The target is a MoaD/ThiS family protein from Planctomycetales.

Target sequence: MRLSFAGITIVDSVNDPAMATTFQIPKILRQYCQGQWELRLEGATVRDLLVRLNQEHPGLYRCLCDETGAVRRHINLFVNDDFLFNRQGLDTRIEAGDVVSVFQAVSGG

Starting nanobody, numbered sequentially rather than by an antibody scheme: QVQLVESGGGSVQPGGSLRLSCVVSGYTDNVYEKGWFRQVPGKGLEWVSGISVRSGRTYYADSVKGRFTISQDNAKNTVYLQMNSLKPEDTAMYYCAAYSLDYYTYTYKTYWGKGTQVTVSS

This is the structural model for those sequences.
């Protein structure tokens, strides 16, 4: 696998880093994306990123979201260290260079 | 390890105001976010507002934007929720939450207060 990703084949400009967002994956979930610890995904909102994730890594998507497209209760997403729920949920806007991180609740939390 | 104590709830008529307080104590070094949630009996928790500990940036659910203001006083380890223009729909148990993050394992832990009741009715 290579990057350039968005599932786009290698062409002139394989990636446009100015358009892509870094999506950080916890170790326990990396088995669902070929061991990758980060993905480069394009989208204007967190919802767009998750749609793209479902297209490129559906196993990982199912770990994060249920059948309705809602984020599962033990999962939280962060944009630049801020809770997704501290923002506009899945409609939170994403800008170039943003980092979206997946965090999992620990027991007792 | 982190304790939260809410206060300031009560009964008020529509259009009224209340100010909630939450004192946060214990090991707060890894607390990155603080916020408020609310719950109507028999329904799920609803996120209301949040504040980033480091940047001080504030966030609000659409249902409260323009009416509620979250703030923090780091010297007192206290987070506040000023609630103005209250509506019957704001009736709920309000919970303060603090989030500790572990960037090594990409895990988080949420600490909750016991809640303070807010009732808005004629």
């Amino acid at each position: 696998m290579r990057l350039s990703f968005a599932g786009i084949t290698i062409v002139d400009s394989v990636n446009d880093p100015a358009m892509a967002t870094t999506f950080q994956i916890p170790k326990i979930l990396r088995q669902y994306c070929q061991g990758q610890w980060e993905l480069r995904l394009e989208g204007a909102t967190v919802r767009d990123l998750l749609v793209r994730l479902n297209q490129e890594h559906p196993g990982l998507y199912r770990c994060l979201c249920d059948e309705t497209g809602a984020v599962r209760r033990h999962i939280n997403l962060f944009v630049n260290d801020d809770f997704l729920f501290n923002r506009q949920g899945l409609d939170t806007r994403i800008e170039a260079g943003d980092v979206v991180s997946v965090f999992q609740a620990v027991s007792g939390g | 390890q982190v304790q939260l104590v809410e206060s300031g709830g009560g009964s008020v008529q529509p259009g009224g105001s209340l100010r909630l307080s939450c004192v946060v104590s214990g090991y707060t070094d890894n607390v990155y976010e603080k916020g408020w949630f609310r719950q109507v009996p028999g329904k799920g928790l609803e996120w209301v507002s949040g504040i980033s500990v480091r940047s001080g940036r504030t966030y609000y659910a659409d249902s409260v934007k323009g009416r509620f203001t979250i703030s923090q006083d780091n010297a007192k380890n206290t987070v506040y929720l000023q609630m103005n223009s209250l509506k019957p729909e704001d009736t709920a148990m309000y919970y303060c939450a603090a989030y500790s993050l572990d960037y090594y394992t990409y895990t988080y832990k949420t600490y909750w207060g016991k809640g303070t009741q807010v009732t808005v009715s004629s």

All structures and effects described here were predicted by computation, and none was measured in an experiment.

## Step 1: Y106P

Against the starting design, the Y106P variant lost on predicted affinity. The binder's Tyr106, in CDR3, had rested against target Gln24, Pro26 and Phe103 and made a backbone hydrogen bond with target Gln104. The variant could not be placed reliably on the target. Proline lacks both the aromatic ring and a backbone NH, and either loss may have mattered.

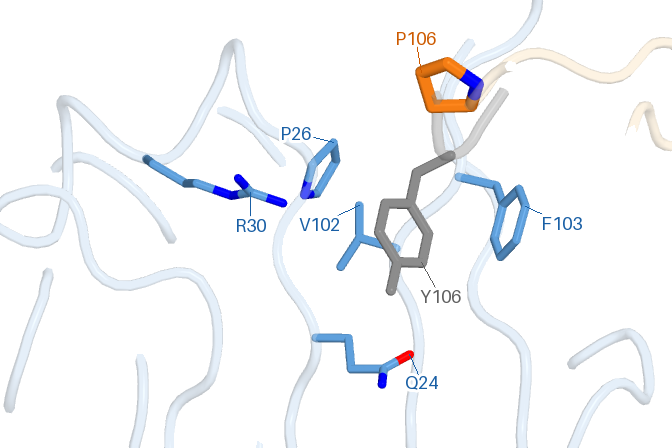
Y106P overlaid on the earlier pose near target Gln24, Pro26 and Phe103, with the old side chain gray, the new one orange and target residues blue. In every panel, a dashed line is a polar contact in that particular model; the discussion ignores those that don't recur across predictions.

## Step 2: Y108S

With Y108S, predicted affinity decreased. The binder's Tyr108, also in CDR3, had touched target Asn76, Phe83, Phe103, Gln104 and Ala105, while its backbone hydrogen-bonded to target Gln104 and Val106. No dependable pose emerged with serine, which was probably too small to cover that surface.

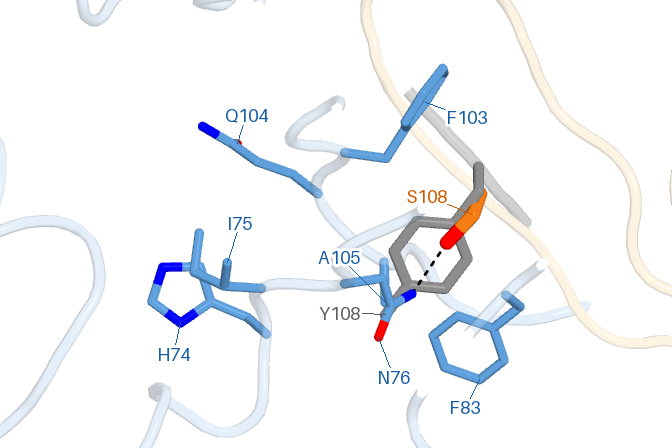
Y108S beside target Asn76, Phe83 and Phe103.

## Step 3: Y108V

The Y108V variant looked like a worse binder in the model than the working design, which was still the starting sequence. Its placement was also uncertain. Valine is hydrophobic but short, so greasiness alone apparently could not replace the reach of tyrosine.

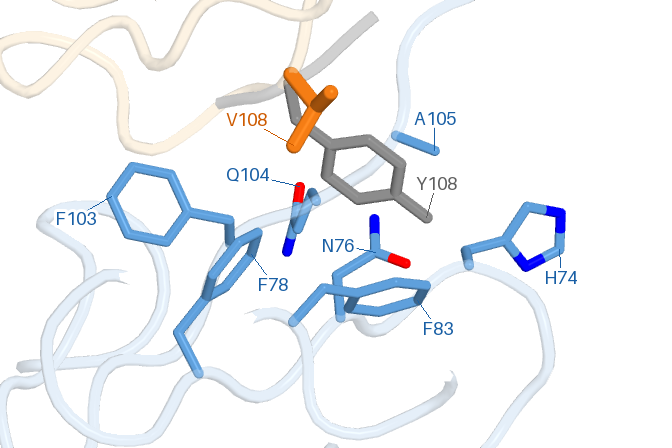
Y108V near target Asn76, Phe83 and Ala105.

## Step 4: E33R, Y103G and Y108L

Together, E33R, Y103G and Y108L lost to the working design on predicted affinity. In CDR1, Glu33 had touched target Phe83 and hydrogen-bonded to target Asn86, close to the like charge of target Asp82. In CDR3, Tyr103 had hydrogen-bonded to target Asp81 and leaned on the target's own Phe103. Arginine could in principle relieve the repulsion, but two rings disappeared alongside it. No trustworthy pose remained, and the blame could not be divided.

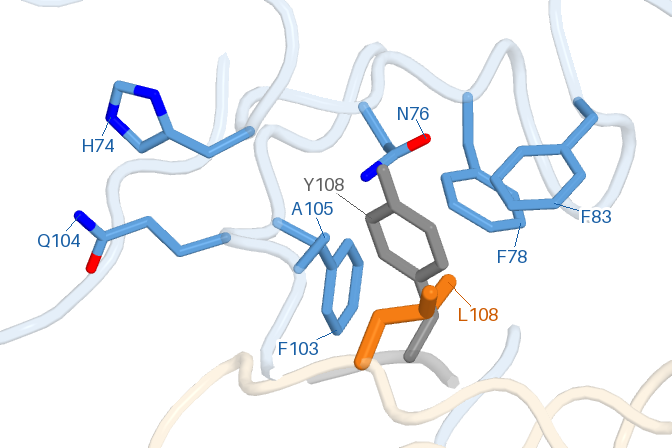
Y108L among target Asn76, Phe78, Phe83 and Phe103.

## Step 5: G50T, Y108D and K109L

Computed affinity fell when G50T, Y108D and K109L were combined. Gly50, in CDR2, had made no consistent contact, whereas Lys109, in CDR3, had lain against target Val106 and Gly108. The variant's pose was unresolved. Putting a charge in place of the Tyr108 ring was a plausible cause, though it was not tested alone.

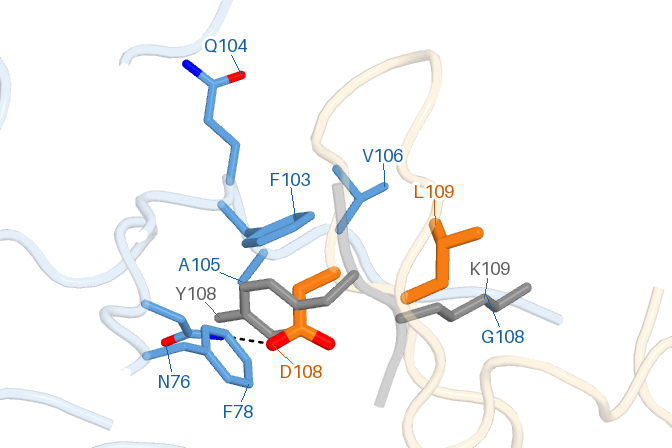
Y108D and K109L near target Phe103, Ala105, Val106 and Gly108.

## Step 6: L101D

The L101D variant was predicted to be a poorer binder than the working design. Leu101, in CDR3, had nestled against target Phe78 and Phe103, and with aspartate the model found no convincing arrangement. Burying a carboxylate against such rings would strip away its water without offering a polar partner.

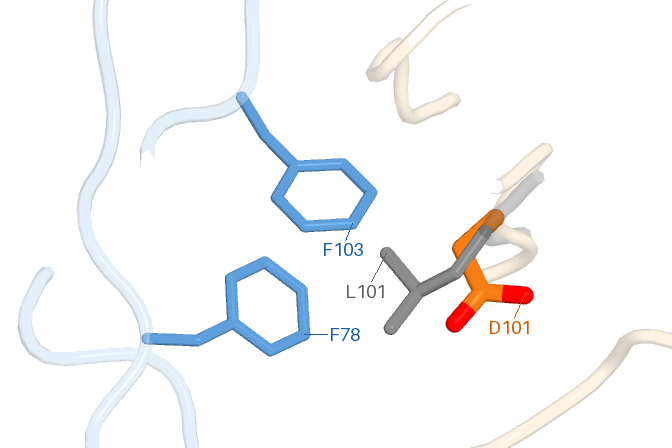
L101D facing target Phe78 and Phe103.

## Step 7: E33I, Y99E and Y106F

The variant carrying E33I, Y99E and Y106F trailed the working design on predicted affinity. Tyr99, in CDR3, had touched target Phe83. The swaps moved a negative charge from binder position 33 to 99 and removed the hydroxyl at 106. Glutamate beside target Phe83 seemed a poor match, but without a reliable pose no single cause could be established.

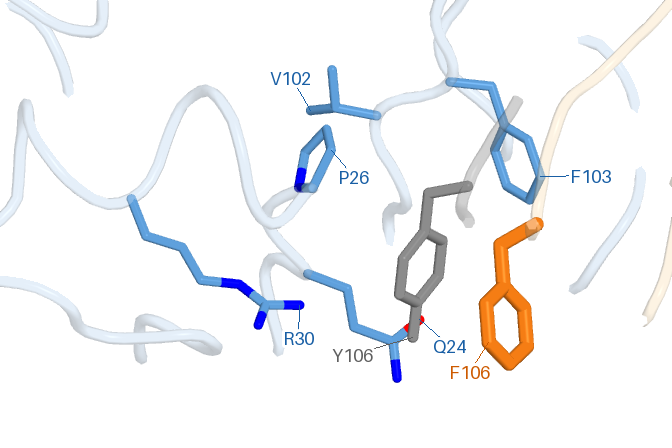
Y106F overlaid on the earlier pose near target Gln24, Pro26 and Phe103.

## Step 8: E33I, Y99F and Y103F

With E33I, Y99F and Y103F, predicted affinity increased greatly. Ile33 gave up the hydrogen bond to target Asn86 and the repulsion with target Asp82, and settled against target Phe78, Phe83 and Phe85. The binder's Phe99 kept the contact with target Phe83. Its Phe103 lost the bond to target Asp81 but now touched target Phe78 as well as Phe103. Elsewhere, binder Tyr106 reached target Ser101.

Each swap made the binder less polar opposite a cluster of phenylalanines, which likely explained the joint gain. This variant became the working design.

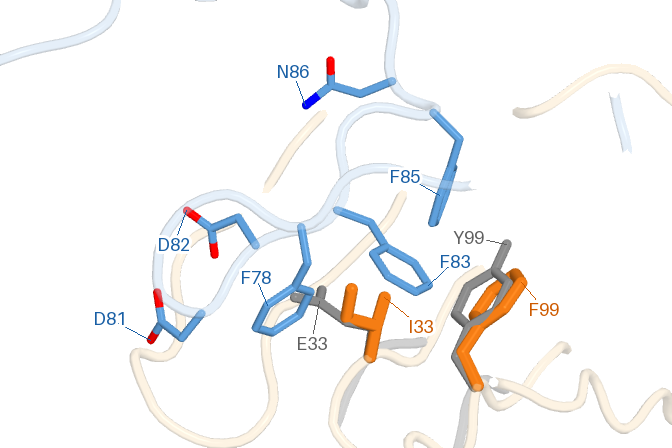
E33I and Y99F near target Phe78, Asp82, Phe83 and Phe85.

## Step 9: R57K

The R57K variant looked like a weaker binder than the new working design in the prediction. Lysine preserved the salt bridge from this CDR2 position to target Asp82, so the local contacts did not explain the drop. Farther away, the binder's framework Trp47 parted from target Arg87, and its Phe103 from target Phe78.

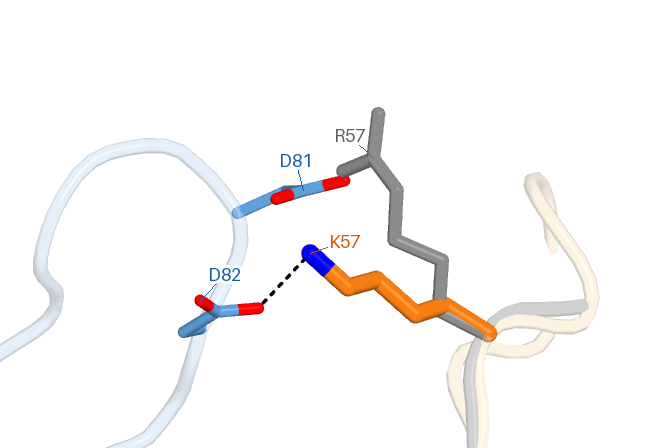
R57K near target Asp81 and Asp82, with the old binder overlaid on the new pose.

## Step 10: S55K, Y59H and Y108L

Against the working design, the combination of S55K, Y59H and Y108L lost heavily on predicted affinity. In CDR2, Ser55 had only grazed target Asp82, while Tyr59 had lain against it and hydrogen-bonded to it. The variant had no credible pose. Earlier steps made the loss of Tyr108 the natural suspect, although the other swaps may have contributed.

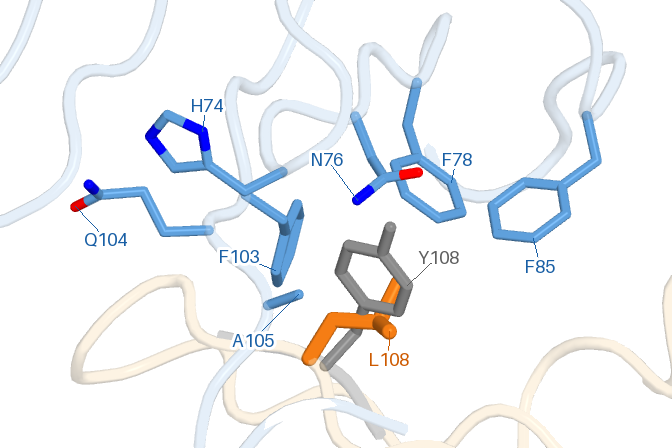
Y108L near target Asn76, Phe78 and Phe103.

## Step 11: F103L

Modelled affinity decreased with F103L. The binder's leucine still touched target Phe103 but no longer met target Phe78. Contacts from binder Trp47 to target Arg87 and binder Tyr106 to target Ser101 also disappeared. Leucine perhaps lacked the breadth to span both target rings.

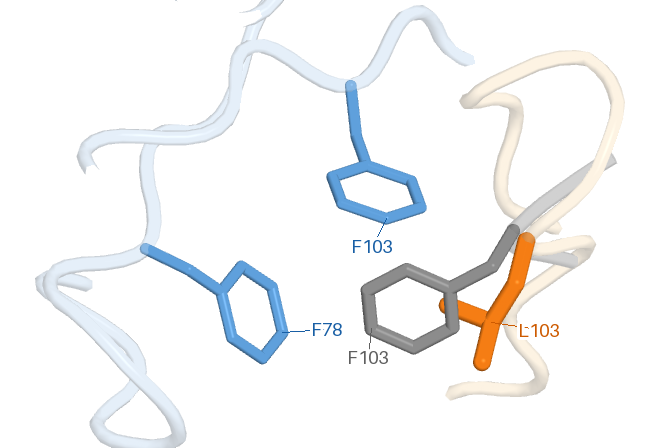
F103L beside target Phe78 and Phe103.

## Step 12: F103Y

The F103Y variant was expected to bind less well than the working design. Restoring the original tyrosine kept the contact with target Phe103 but lost target Phe78, and the earlier hydrogen bond to target Asp81 did not return. This reversal isolated part of step 8, suggesting that the ring fitted better here without a hydroxyl.

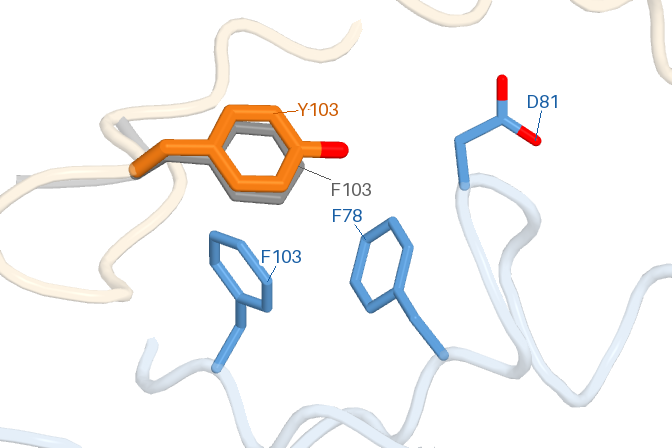
F103Y near target Phe78, Asp81 and Phe103.

## Step 13: S52G, Y59Q and D102Q

The S52G, Y59Q and D102Q variant roughly tied with the working design on predicted affinity. In CDR2, glycine forfeited Ser52's hydrogen bond to the backbone of target Asp81, while Gln59 reproduced tyrosine's contacts with target Asp82. CDR3 position 102 only skimmed target Phe103 either way. Binder Ser55 gained contact with target Asp81, and Trp47 lost target Arg87. Gains and losses may have cancelled, and the swaps were not kept.

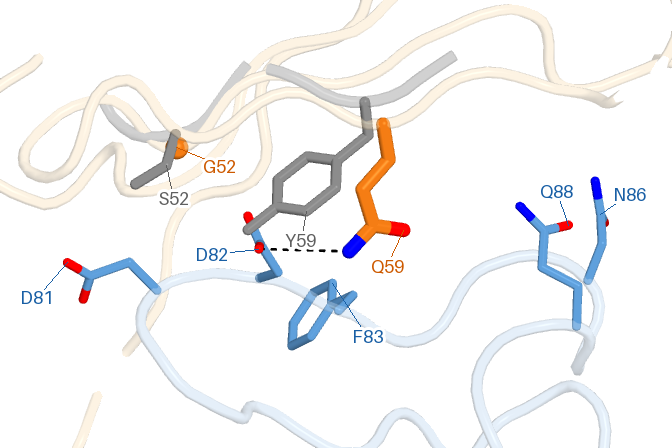
Y59Q and S52G near target Asp81, Asp82 and Asn86.

## Step 14: Y59N

Y59N raised predicted affinity sharply. Yet Asn59 hardly reached target Asp82, to which tyrosine had hydrogen-bonded. Binder Arg57 also lost its salt bridge to that aspartate, and Trp47 its contact with target Arg87. In exchange, binder Ser52 and Ser55 closed in on target Asp81, and binder Tyr108 met target His74.

The shorter side chain may have let CDR2 settle differently, though the contacts did not fully account for so large a gain. Y59N joined the working design.

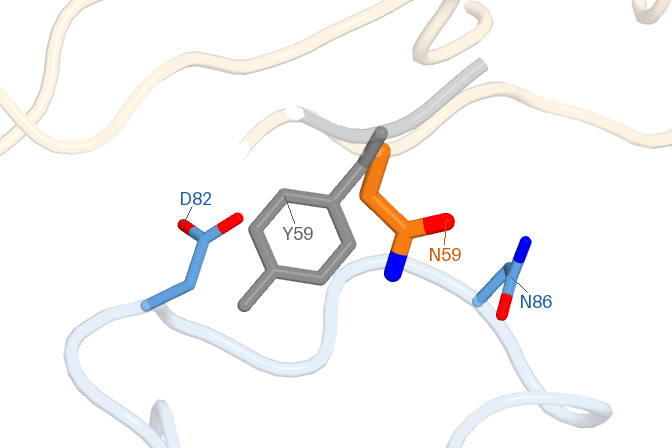
Y59N beside target Asp82 and Asn86.

## Step 15: F103S

In the model, the F103S variant looked like a much worse binder than the working design. Serine kept no lasting contact where the ring had bridged target Phe78 and Phe103. Binder Thr107 gained contact with target Gln104, but Ser52 lost its hydrogen bond to target Asp81, Ser55 left that residue too, and Tyr108 left target His74. The ring apparently helped seat other parts of the binder.

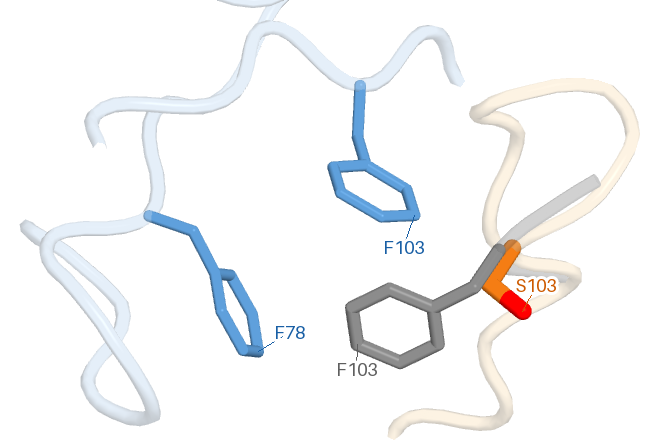
F103S opposite target Phe78 and Phe103.

## Step 16: S55V

Against the working design, S55V came out about even on predicted affinity. Valine rested against target Asp81 as serine had, while binder Tyr108 lost its contact with target His74. This position seemed to tolerate either small side chain, and serine stayed.

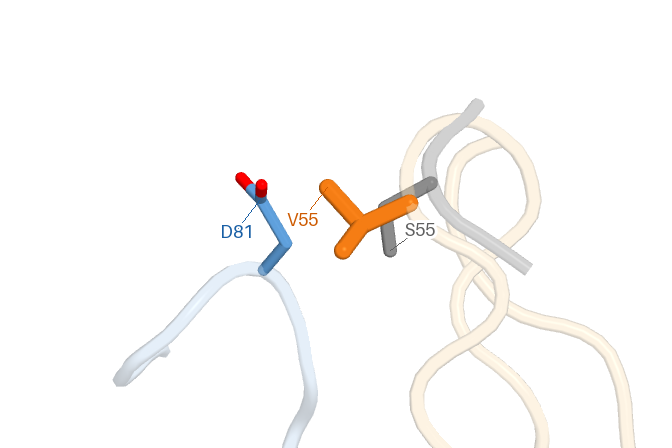
S55V next to target Asp81.

## Step 17: Y108V

Tried on the current working design, Y108V lowered predicted affinity steeply. This time a pose was available to interpret. Valine retained the backbone hydrogen bonds to target Gln104 and Val106 and still touched target Phe83 and Ala105. It lost tyrosine's hydrogen bond to target Asn76 and its side-chain reach to target His74, Phe103 and Gln104.

The binder's Phe37, Trp47 and Ser52 also lost contacts with target Phe85, Asn86 and Asp81, respectively. Backbone pairing alone seemed unable to make up for the missing side chain.

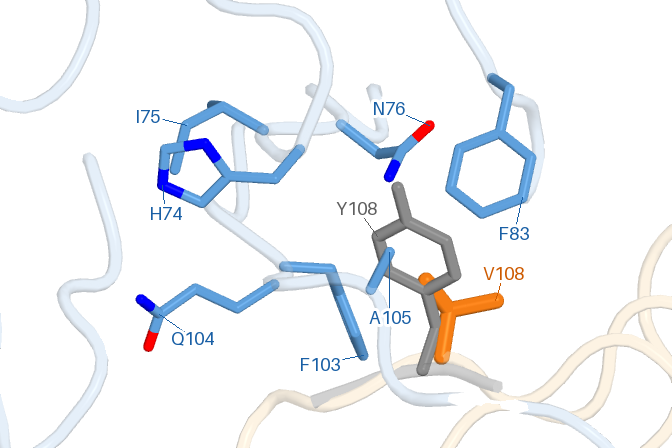
Y108V among target His74, Asn76, Phe83 and Ala105.

## Step 18: G50T

The G50T variant was predicted to be a better binder than the working design. Where glycine had offered no side chain, threonine hydrogen-bonded to target Asp82 and touched target Phe85. Its hydroxyl and methyl plausibly suited this border between acidic and aromatic surface. Binder Asn59 now hydrogen-bonded to target Asp82, and Ser55 traded its packing against target Asp81 for a hydrogen bond, although Ile33 left target Phe85.

G50T was carried forward. It had also been part of step 5, a reminder that a useful swap can be hidden by its companions.

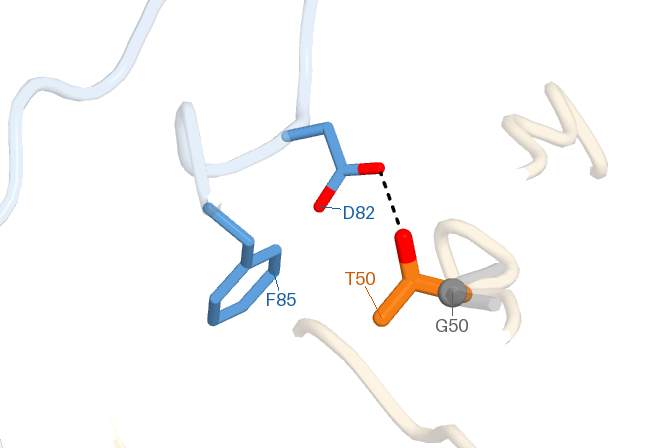
G50T beside target Asp82 and Phe85.

## Step 19: S52T, F99V and K109H

Against the working design, S52T, F99V and K109H together lost by a wide margin on predicted affinity. Thr52 touched target Asp81 and Asp82 but lacked serine's hydrogen bond to the Asp81 backbone. Val99 kept target Phe83 and lost target Phe85, while His109 touched target Val106 as lysine had. Binder Tyr108 also lost its hydrogen bond to target Asn76. Both polar and hydrophobic contacts had thinned, and no swap could be singled out.

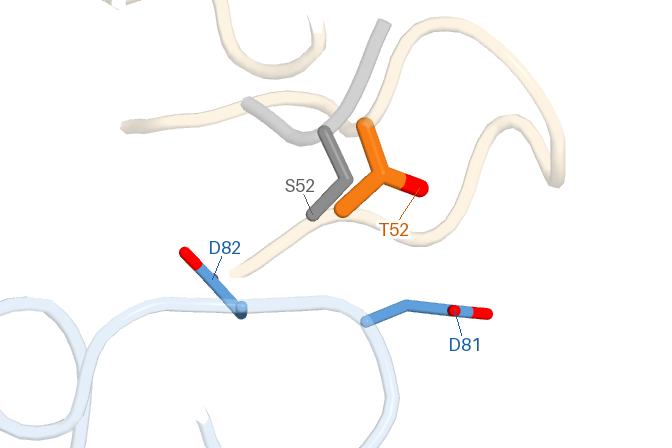
S52T near target Asp81 and Asp82.

## What the target wants

The best design overall came from step 18 and carried E33I, G50T, Y59N, Y99F and Y103F. It was predicted to bind far better than the starting nanobody, with a confidently modelled interface.

Final sequence: QVQLVESGGGSVQPGGSLRLSCVVSGYTDNVYIKGWFRQVPGKGLEWVSTISVRSGRTNYADSVKGRFTISQDNAKNTVYLQMNSLKPEDTAMYYCAAFSLDFYTYTYKTYWGKGTQVTVSS

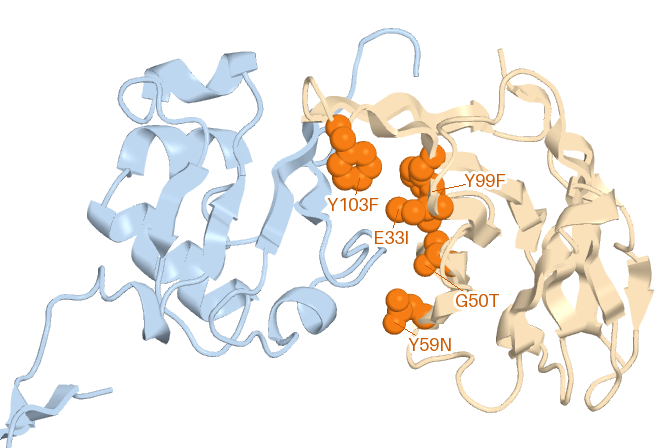
The final complex, with the target pale blue, the binder pale orange and side chains that differ from the start as orange spheres.

The predictions favored a hydrophobic face against target Phe78, Phe83, Phe85 and Phe103. Binder Ile33, Phe99, Leu101 and Phe103 supplied it, supported by framework Phe37 and Trp47. At binder position 103, phenylalanine outperformed leucine, tyrosine and especially serine.

They also favored keeping binder Tyr106 and Tyr108, whose backbones paired with target Gln104 and, for Tyr108, Val106, while their rings covered the neighboring surface. Every variant that replaced Tyr108 fared worse.

Opposite target Asp81 and Asp82, the favored design used small, neutral hydrogen-bonding residues at binder positions 50, 52, 55 and 59. It needed no salt bridge there, although arginine had done better than lysine at 57.

The predictions argued against acidic side chains facing the phenylalanine cluster, proline at binder position 106, and shrinking the rings at 103 and 108.